An arginine projected from a helix of the target, a DUF4439 domain-containing protein from Nocardiopsis, close to a loop aspartate and beside a helical surface rich in threonine and leucine. The designs that faced this site were judged on computed structures and computed outcomes, and nothing was measured.

The target sequence was: MSEESETAGDAVSVLAEALRAEYAAVYAYEFVGGSAGDEDRRSRGLALAGEHKSTRAELREAMLDRDGSPPAVRPTYPLPSDKDGRSIDDFVVGVENTCARAALWLTAADDTDLRTTGTRLLQEATVRALEWGGELDSLPGFEGS

The starting design, a 67-residue minibinder, was: MSELERKVIRGQALFLEILEKLRAKGKSTRAELAKALAKPNKLVVRVRRGEDPDEAIRELEELVREV

Modelled complex:
Amino acid sequence: MSEESETAGDAVSVLAEALRAEYAAVYAYEFVGGSAGDEDRRSRGLALAGEHKSTRAELREAMLDRDGSPPAVRPTYPLPSDKDGRSIDDFVVGVENTCARAALWLTAADDTDLRTTGTRLLQEATVRALEWGGELDSLPGFEGS
Amino acid sequence: MSELERKVIRGQALFLEILEKLRAKGKSTRAELAKALAKPNKLVVRVRRGEDPDEAIRELEELVREV
Repeated sequence: MSEESETAGDAVSVLAEALRAEYAAVYAYEFVGGSAGDEDRRSRGLALAGEHKSTRAELREAMLDRDGSPPAVRPTYPLPSDKDGRSIDDFVVGVENTCARAALWLTAADDTDLRTTGTRLLQEATVRALEWGGELDSLPGFEGS
Repeated sequence: MSELERKVIRGQALFLEILEKLRAKGKSTRAELAKALAKPNKLVVRVRRGEDPDEAIRELEELVREV
């Protein structure tokens, strides 16, 4: 790949990956907000759906500013088969880890604004994953724990 | 602004400084940045969570100097 996609990351391509992750995160947290068995998880789910909607809007705007076409939102995204607390926690940890991976690729972009955005999103997604009980070491390139 | 919020902002600034120094040295591939940013990311997350934030900031400051 010769257009800096491999070395610096093609901005539109990395934004598309980040948008897909955020689409899935909004769907996931709306599910948690409506379906988790306990009030604490439902309340956190509704709040985090809002955070991911804001991020989705930010990334969509960044893509349009660069003449990119946002990927289509799918009708559905994967959901856990069980709604118990552990299953919900593991599910949203996976969702946040996917968002964190996409944000990490934004830090490789040749665009300073995207690198700043990616830094913030990486930190926020990492914090959310840990707060749900996950581990940072599951991210690509984050070795050894 | 709270004391922890100030430390979070400091940590984010240090992370960006590490990132920009790495890029200035020619580290620009996804794999290179992912490996180099793993520890800085863990440290800024420690700051955000209030887990020994002064120590995490000190470690970030050391990483900035080492890059």

Binder helix 1 lay against that arginine, Arg115, and target Thr107, Asp110, Thr116, Thr119 and Gln123. Binder helix 2 ran from target Trp105 and Ala108 past Leu122 and Thr126 to Val127 and Leu130, and also met the loop bearing Leu136 and Phe142. Each step applied one or more swaps to the best design so far, termed the template.

Step 1 was Leu16Arg + Arg23Asn + Arg48His. In helix 1, Leu16 had rested on target Thr116 and Thr119, and Arg23 had formed a salt bridge with target Asp110 while lying against Arg115. In helix 2, Arg48 had touched target Val127. The predicted interaction between the target and this variant suffered greatly, and the template was kept. The variant could not be placed reliably. Loss of the salt bridge or of the leucine packing may have contributed, but the swaps were not separated.

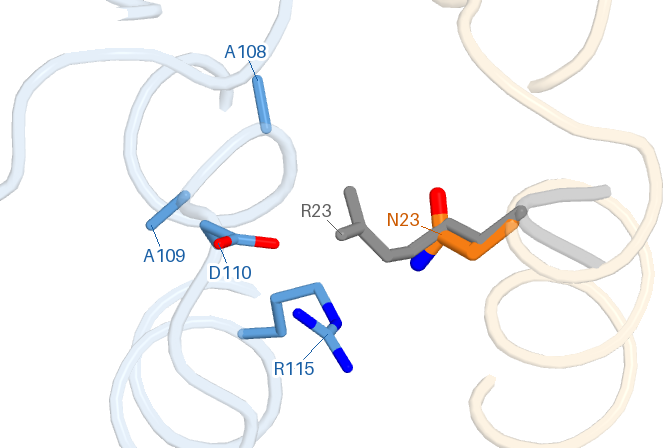
Arg23Asn overlaid on the template's pose, with the old side chain gray, the new one orange, and target Ala108, Ala109, Asp110 and Arg115 blue. In every panel, a dashed line is a polar contact in that particular model; only those that persist from model to model count as bonds in the text.

Step 2, Leu16Val, shortened the side chain that lay on target Thr116 and Thr119. The swap pushed predicted binding essentially nowhere and was not adopted. Valine only grazed both threonines, which suggested that close packing at this position added little.

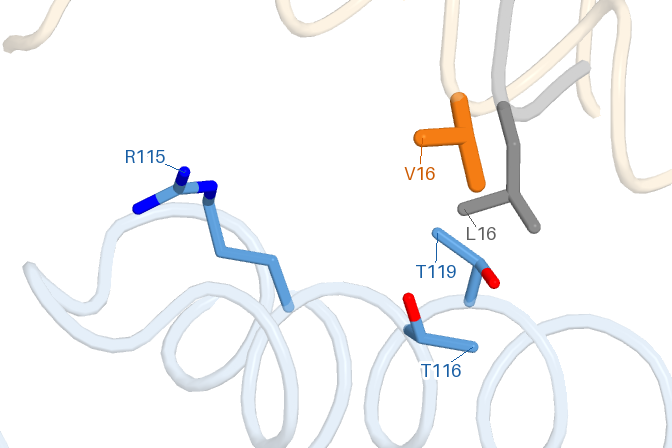
Leu16Val beside target Arg115, Thr116 and Thr119.

Step 3 was Arg23Asn + Arg30Lys + Leu33Ala. Arg23 had engaged target Asp110 and Arg115, while Arg30 and Leu33, early in helix 2, had covered target Trp105 and Ala108, respectively. Computed affinity diminished sharply versus the template, which stood. No dependable binding mode emerged. Each swap shortened a side chain at the same end of the interface, plausibly loosening that end as a whole.

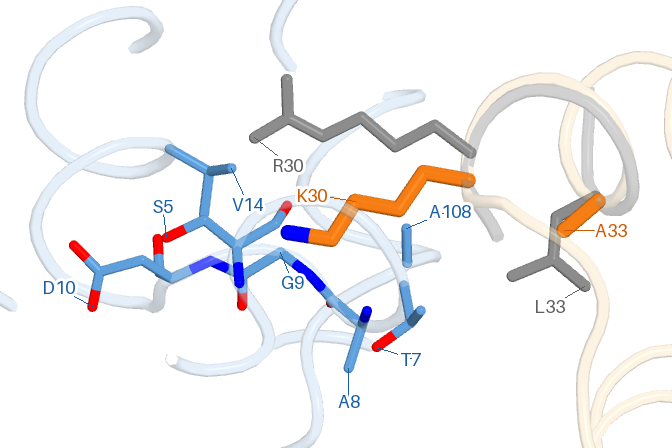
Arg30Lys + Leu33Ala overlaid on the template's pose, with target residues including Asp10, Val14 and Ala108.

Step 4, Arg30Asp, reversed the charge of the residue lying on target Trp105. The modelled interaction suffered, and the swap was discarded. The binder's position became uncertain. Aspartate probably lacked the reach and positive charge that let arginine lie favorably against an indole ring.

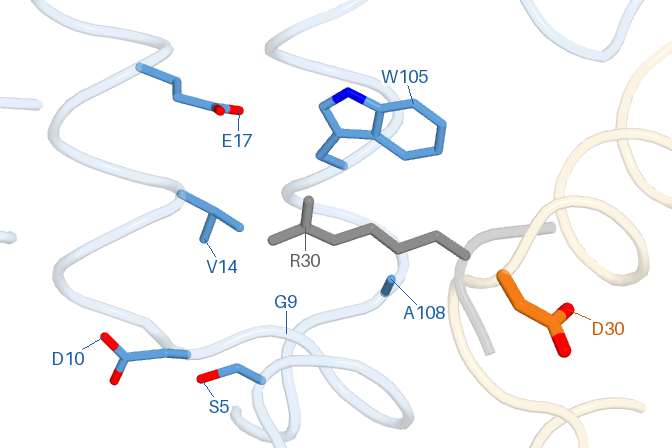
Arg30Asp overlaid on the template's pose, with target residues including Val14, Glu17, Trp105 and Ala108.

Step 5, Asn41Val, replaced a residue in the middle of helix 2 that had contacted target Leu122 and hydrogen-bonded to Thr126. The swap pushed predicted binding downward, so asparagine stayed. The new contacts could not be assigned with confidence. A valine side chain cannot hydrogen-bond, and the target hydroxyl may have been left without a partner.

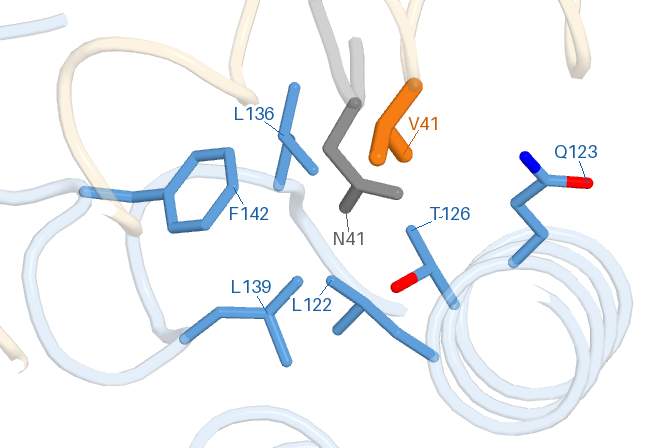
Asn41Val among target Leu122, Gln123, Thr126, Leu136, Leu139 and Phe142.

Step 6 was Leu19Ser + Glu20Phe + Arg49Tyr. In helix 1, Leu19 had sat against target Thr107 and Arg115, and Glu20 had formed a salt bridge with that arginine. In helix 2, Arg49 had rested on target Leu130. Expected affinity diminished, and the template was unchanged. No reliable complex was obtained. Depriving target Arg115 of both a nonpolar neighbor and a countercharge was one possible cause, although the tyrosine could also have mattered.

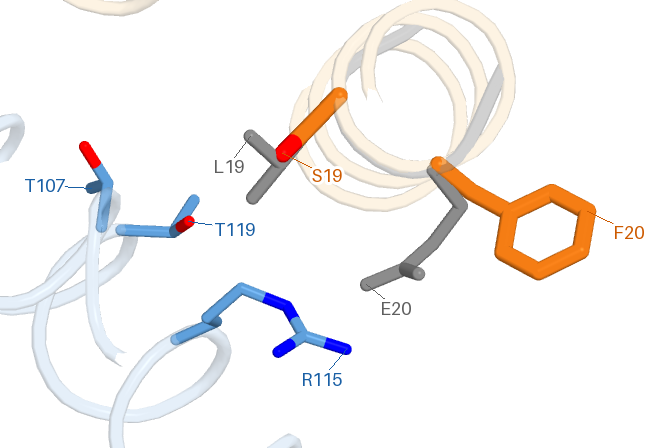
Leu19Ser + Glu20Phe overlaid on the template's pose, with target Thr107, Arg115 and Thr119.

Step 7, Arg48Tyr, changed the helix 2 residue that lay over target Val127. The predicted interaction benefited, and the variant became the template. Tyrosine rested on the same valine. Its ring may have covered this nonpolar spot more comfortably than a guanidinium-tipped chain, although the unchanged partner left the cause uncertain.

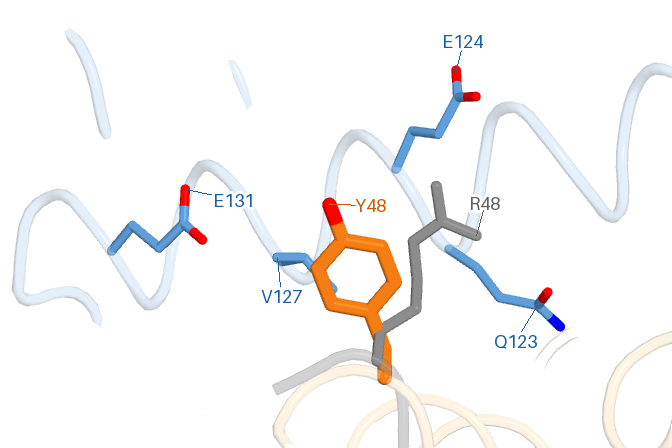
Arg48Tyr beside target Gln123, Glu124, Val127 and Glu131.

Step 8 was Glu20Pro + Leu37Met + Asn41Ala. Glu20 had paired with target Arg115, and Leu37 in helix 2 had brushed target Leu104, Thr107 and Phe142. Asn41 had contacted target Leu122 and Phe142 while hydrogen-bonding to Thr126. Together the swaps pushed computed binding steeply downward, and none was kept. The variant had no well-defined placement. Proline probably disturbed helix 1, and neither polar contact could be made by the new side chains, but the share of each swap was unknown.

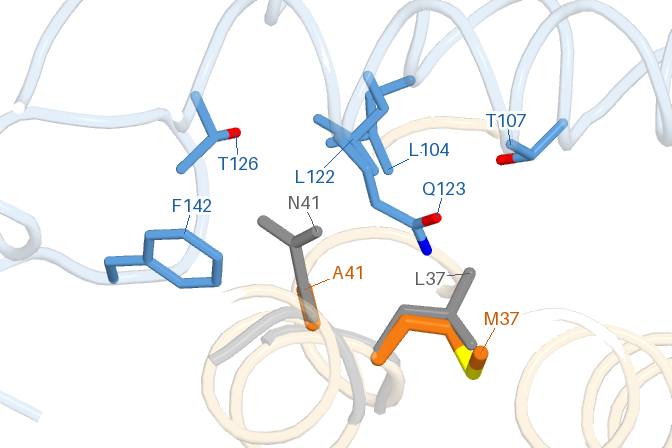
Leu37Met + Asn41Ala overlaid on the template's pose, with target residues including Leu104, Leu122, Thr126 and Phe142.

Step 9 was Ala13Ser + Ser28Gly + Lys42Ala. Ala13 in helix 1 had made no persistent target contact, Ser28 in the binder's loop had skimmed target Glu6 and Ala108, and Lys42 in helix 2 had lain on target Leu136 and Phe142. Predicted affinity improved over the template, and all three swaps were carried forward. Ser13 and Gly28 had no lasting contacts, while Ala42 still touched target Leu136. Removing a charge beside a hydrophobic loop or easing the binder's turn with glycine could have helped, but no single swap could be credited.

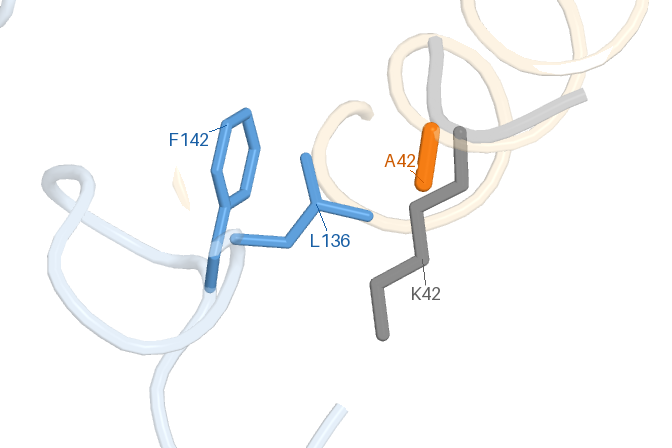
Lys42Ala beside target Leu136 and Phe142.

Step 10, Glu32Asp, shortened an acidic residue early in helix 2 that had no regular partner on the target. The modelled interaction benefited, and this variant became the template. Aspartate likewise made no stable contact, so the interface offered no explanation for the gain.

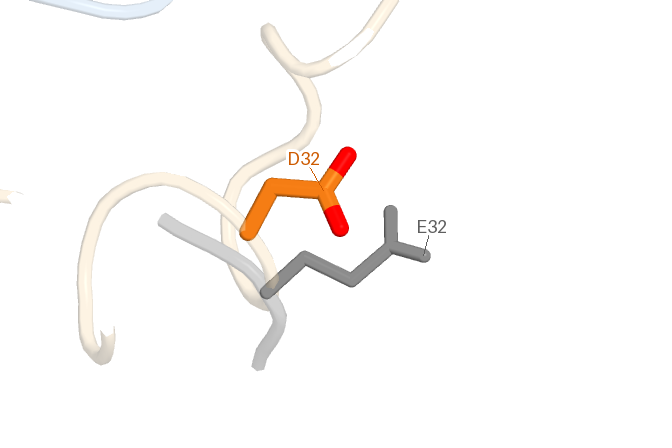
Glu32Asp, with no target residue near enough to be drawn.

Step 11, Tyr48Lys, replaced a ring that by then lay on target Gln123 and Val127. Computed affinity was approximately retained, and the template kept its tyrosine. Lysine touched the same residues, while binder Ala38 gained contact with target Gly141 and binder Ala42 with target Phe142. An aromatic ring therefore seemed dispensable, perhaps because the methylene groups of lysine supplied similar cover. The contacts did not reveal why arginine had fared less well.

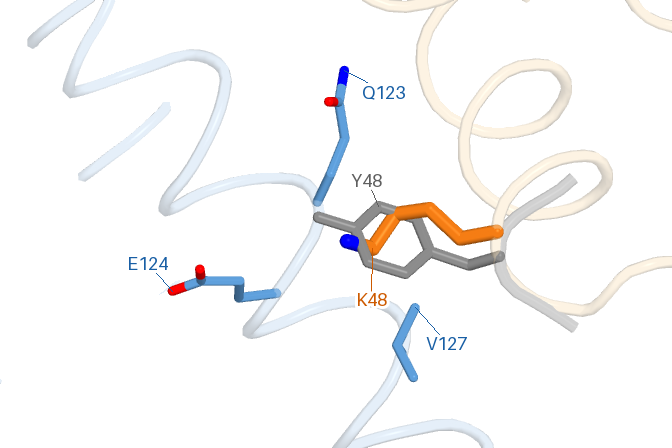
Tyr48Lys beside target Gln123, Glu124 and Val127.

Step 12 was Ala34Glu + Leu37Phe + Arg49Glu, all in helix 2. Ala34 had sat against target Phe142, Leu37 had lightly touched target Leu104, Thr107 and Leu139, and Arg49 had lain on target Leu130. The predicted interaction suffered severely, and the template stood. No trustworthy arrangement was found. A carboxylate beside phenylalanine, extra bulk at position 37 and the charge reversal at position 49 were all possible causes.

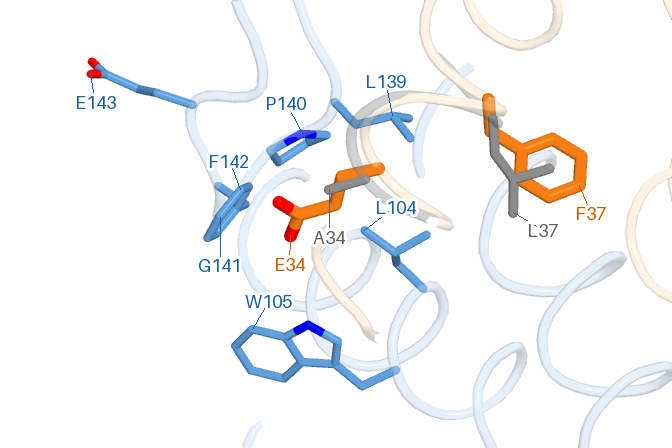
Ala34Glu + Leu37Phe overlaid on the template's pose, with target residues including Leu104, Trp105, Leu139 and Phe142.

Step 13, Gly28Val, altered the binder loop residue that just reached target Ala108. The swap pushed expected binding downward and was dropped. Valine made no sustained target contact. The cost may instead have arisen within the binder, since a branched residue restricts backbone angles that glycine adopts easily.

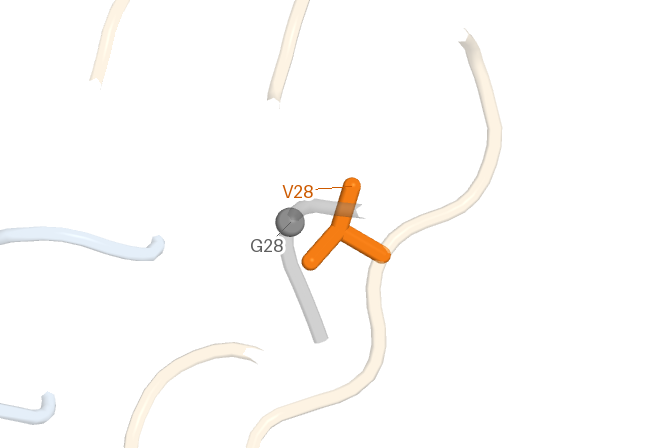
Gly28Val, with no target residue close enough to be shown.

Step 14, Arg49Asp, placed a short acidic side chain where arginine had rested on target Leu130. Predicted affinity diminished greatly versus the template, and arginine remained. The binder could no longer be positioned with confidence. Aspartate was probably too short to cover the leucine, and its charge may have been unfavorable against a target that was acidic overall. The earlier variants carrying tyrosine or glutamate here had also lost ground, though alongside other swaps.

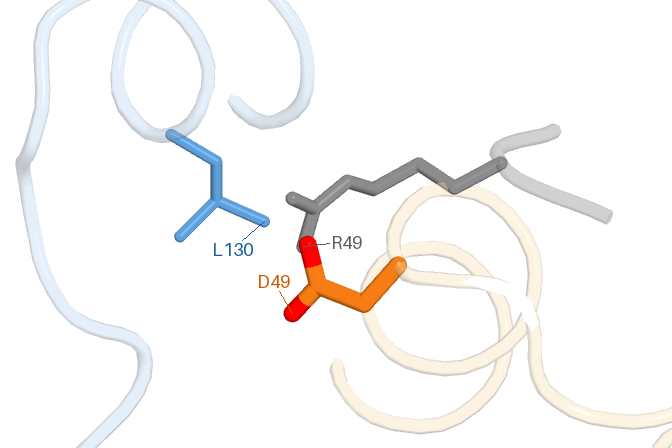
Arg49Asp overlaid on the template's pose, with target Leu130.

Step 15, Ala31Asp, added a charge near the start of helix 2, where alanine had no consistent target contact. The computed interaction was essentially unaffected, and the template was unchanged. Aspartate also found no steady partner, as would be expected of a position facing solvent.

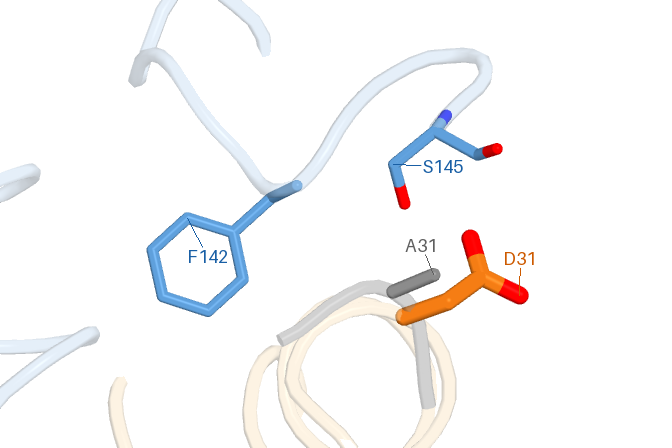
Ala31Asp with target Phe142 and Ser145.

Step 16, Lys35Arg, exchanged basic residues at a helix 2 position that had not durably engaged the target. The swap moved predicted binding in neither direction to any clear degree and was not retained. Arginine preserved the charge and acquired no lasting contact, which probably accounted for the similar result.

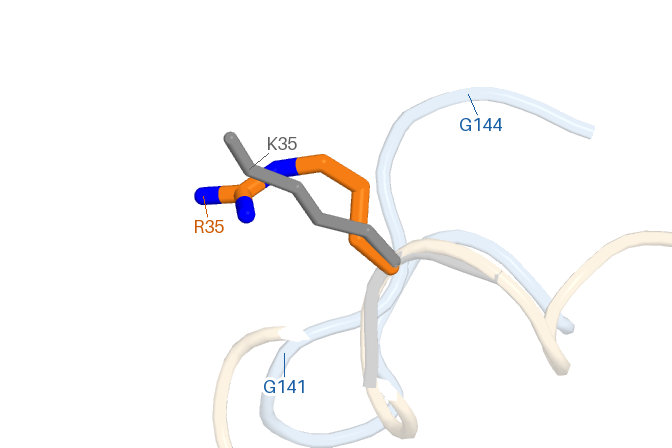
Lys35Arg with target Gly141 and Gly144.

Step 17, Leu37Trp, enlarged the residue that had only brushed target Leu104, Thr107 and Leu139. Modelled affinity diminished sharply, and leucine was kept. Tryptophan pressed against target Leu104, Leu122, Pro140, Gly141 and Phe142 and hydrogen-bonded to the Pro140 backbone. Binder Leu16 and Glu20 gained packing against target Arg115, and binder Arg23 gained a hydrogen bond to the target Ala108 backbone. However, binder Leu19, Tyr48 and Arg49 lost their packing against target Arg115, Gln123 and Leu130, respectively. The indole may have acted as a wedge, gaining local contact while shifting the rest of the binder, a reading compatible with the combined variants that carried methionine or phenylalanine here.

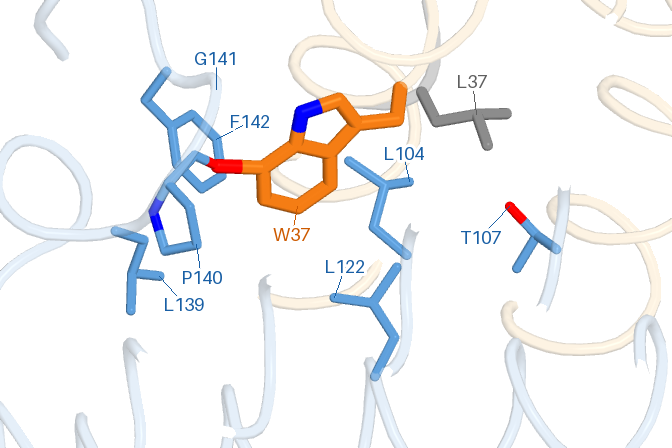
Leu37Trp among target Leu104, Thr107, Leu122 and Leu139 through Phe142.

Step 18 was Gln12Glu + Ser13Asp + Gly28Ser. Gln12 in helix 1 had hydrogen-bonded to target Gln123, Ser13 had lacked a steady partner, and Gly28 had grazed target Ala108. The swaps pushed predicted binding far downward and were discarded. Glu12 lay on target Thr119 without the hydrogen bond, Asp13 remained unengaged, and Ser28 skimmed target Glu6, Thr7 and Ala8. Elsewhere, binder Leu16 reached target Arg115, binder Ala38 reached target Gly141, and binder Arg23 hydrogen-bonded to the target Ala108 backbone. The lost glutamine bond, the adjacent new negative charges and the removal of glycine could each have outweighed these additions.

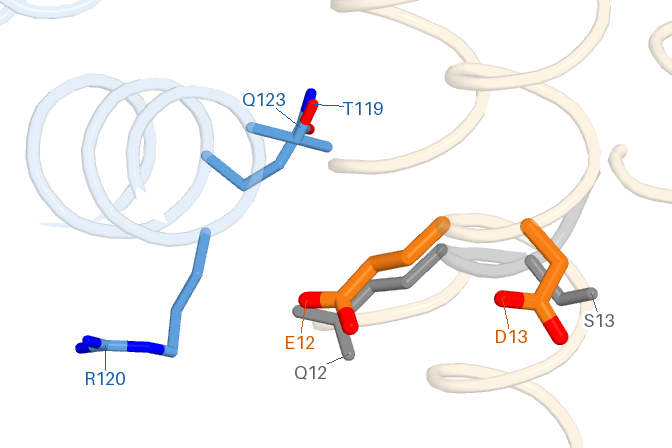
Gln12Glu + Ser13Asp beside target Thr119, Arg120 and Gln123.

Step 19, Leu19Thr, put a smaller, more polar residue where leucine had sat against target Thr107 and Arg115. The predicted interaction suffered, and the template stood. Threonine kept only a faint contact with target Thr107, although binder Leu16 gained packing against target Arg115 and binder Arg23 a hydrogen bond to the target Ala108 backbone. The position appeared to need a longer nonpolar side chain, consistent with the earlier variant that carried serine here.

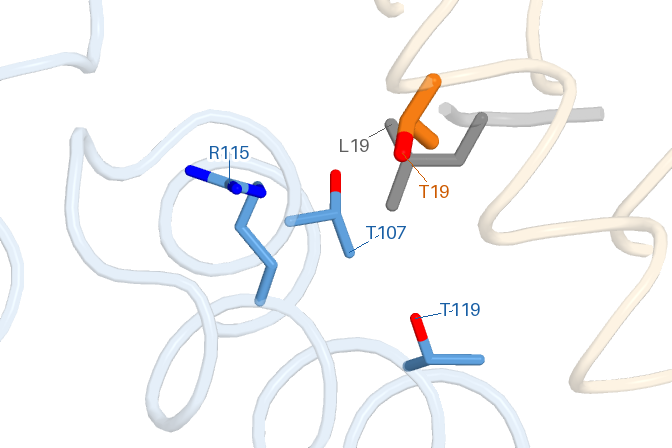
Leu19Thr beside target Thr107, Arg115 and Thr119.

The best design overall was the template established at step 10, carrying Ala13Ser + Ser28Gly + Glu32Asp + Lys42Ala + Arg48Tyr. Its predicted binding was far better than that of the starting design, and its interface was modelled with confidence.

Its sequence was: MSELERKVIRGQSLFLEILEKLRAKGKGTRADLAKALAKPNALVVRVYRGEDPDEAIRELEELVREV

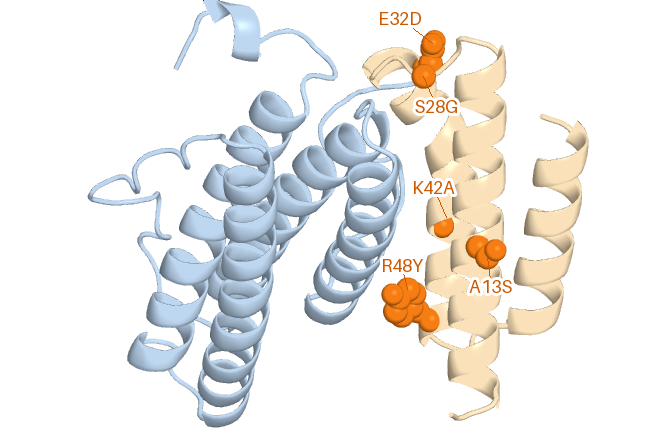
The whole final complex, with the target pale blue, the binder pale orange and the side chains that differ from the start shown as orange spheres.

On binder helix 1, the predictions favored a nonpolar side chain of leucine's reach at position 19, against target Thr107 and Arg115. Around it, the best design kept binder Glu20 paired with target Arg115, binder Arg23 bound to target Asp110 and the Ala109 backbone, and binder Gln12 hydrogen-bonded to target Gln123, although these three were changed only in combination. Binder Phe15, on target Thr119, was never varied, and position 16 accepted leucine or valine.

On binder helix 2, the predictions favored arginine at position 30, which lay on target Trp105 and in the best design formed a salt bridge with Glu17, and at position 49, over target Leu130. They also favored a hydrogen-bonding asparagine at position 41, facing target Thr126, and tyrosine or lysine at position 48, across target Gln123 and Val127. Binder Leu33, Ala34, Ala38, Val44 and Val45 supplied the intervening nonpolar surface, while Gly28 and Asp32 were preferred for reasons the contacts did not establish. The predictions disfavored aspartate at positions 30 and 49, valine at 28 and 41, a small polar residue at 19, and tryptophan at 37, where a lightly touching leucine served far better than a ring in extensive contact.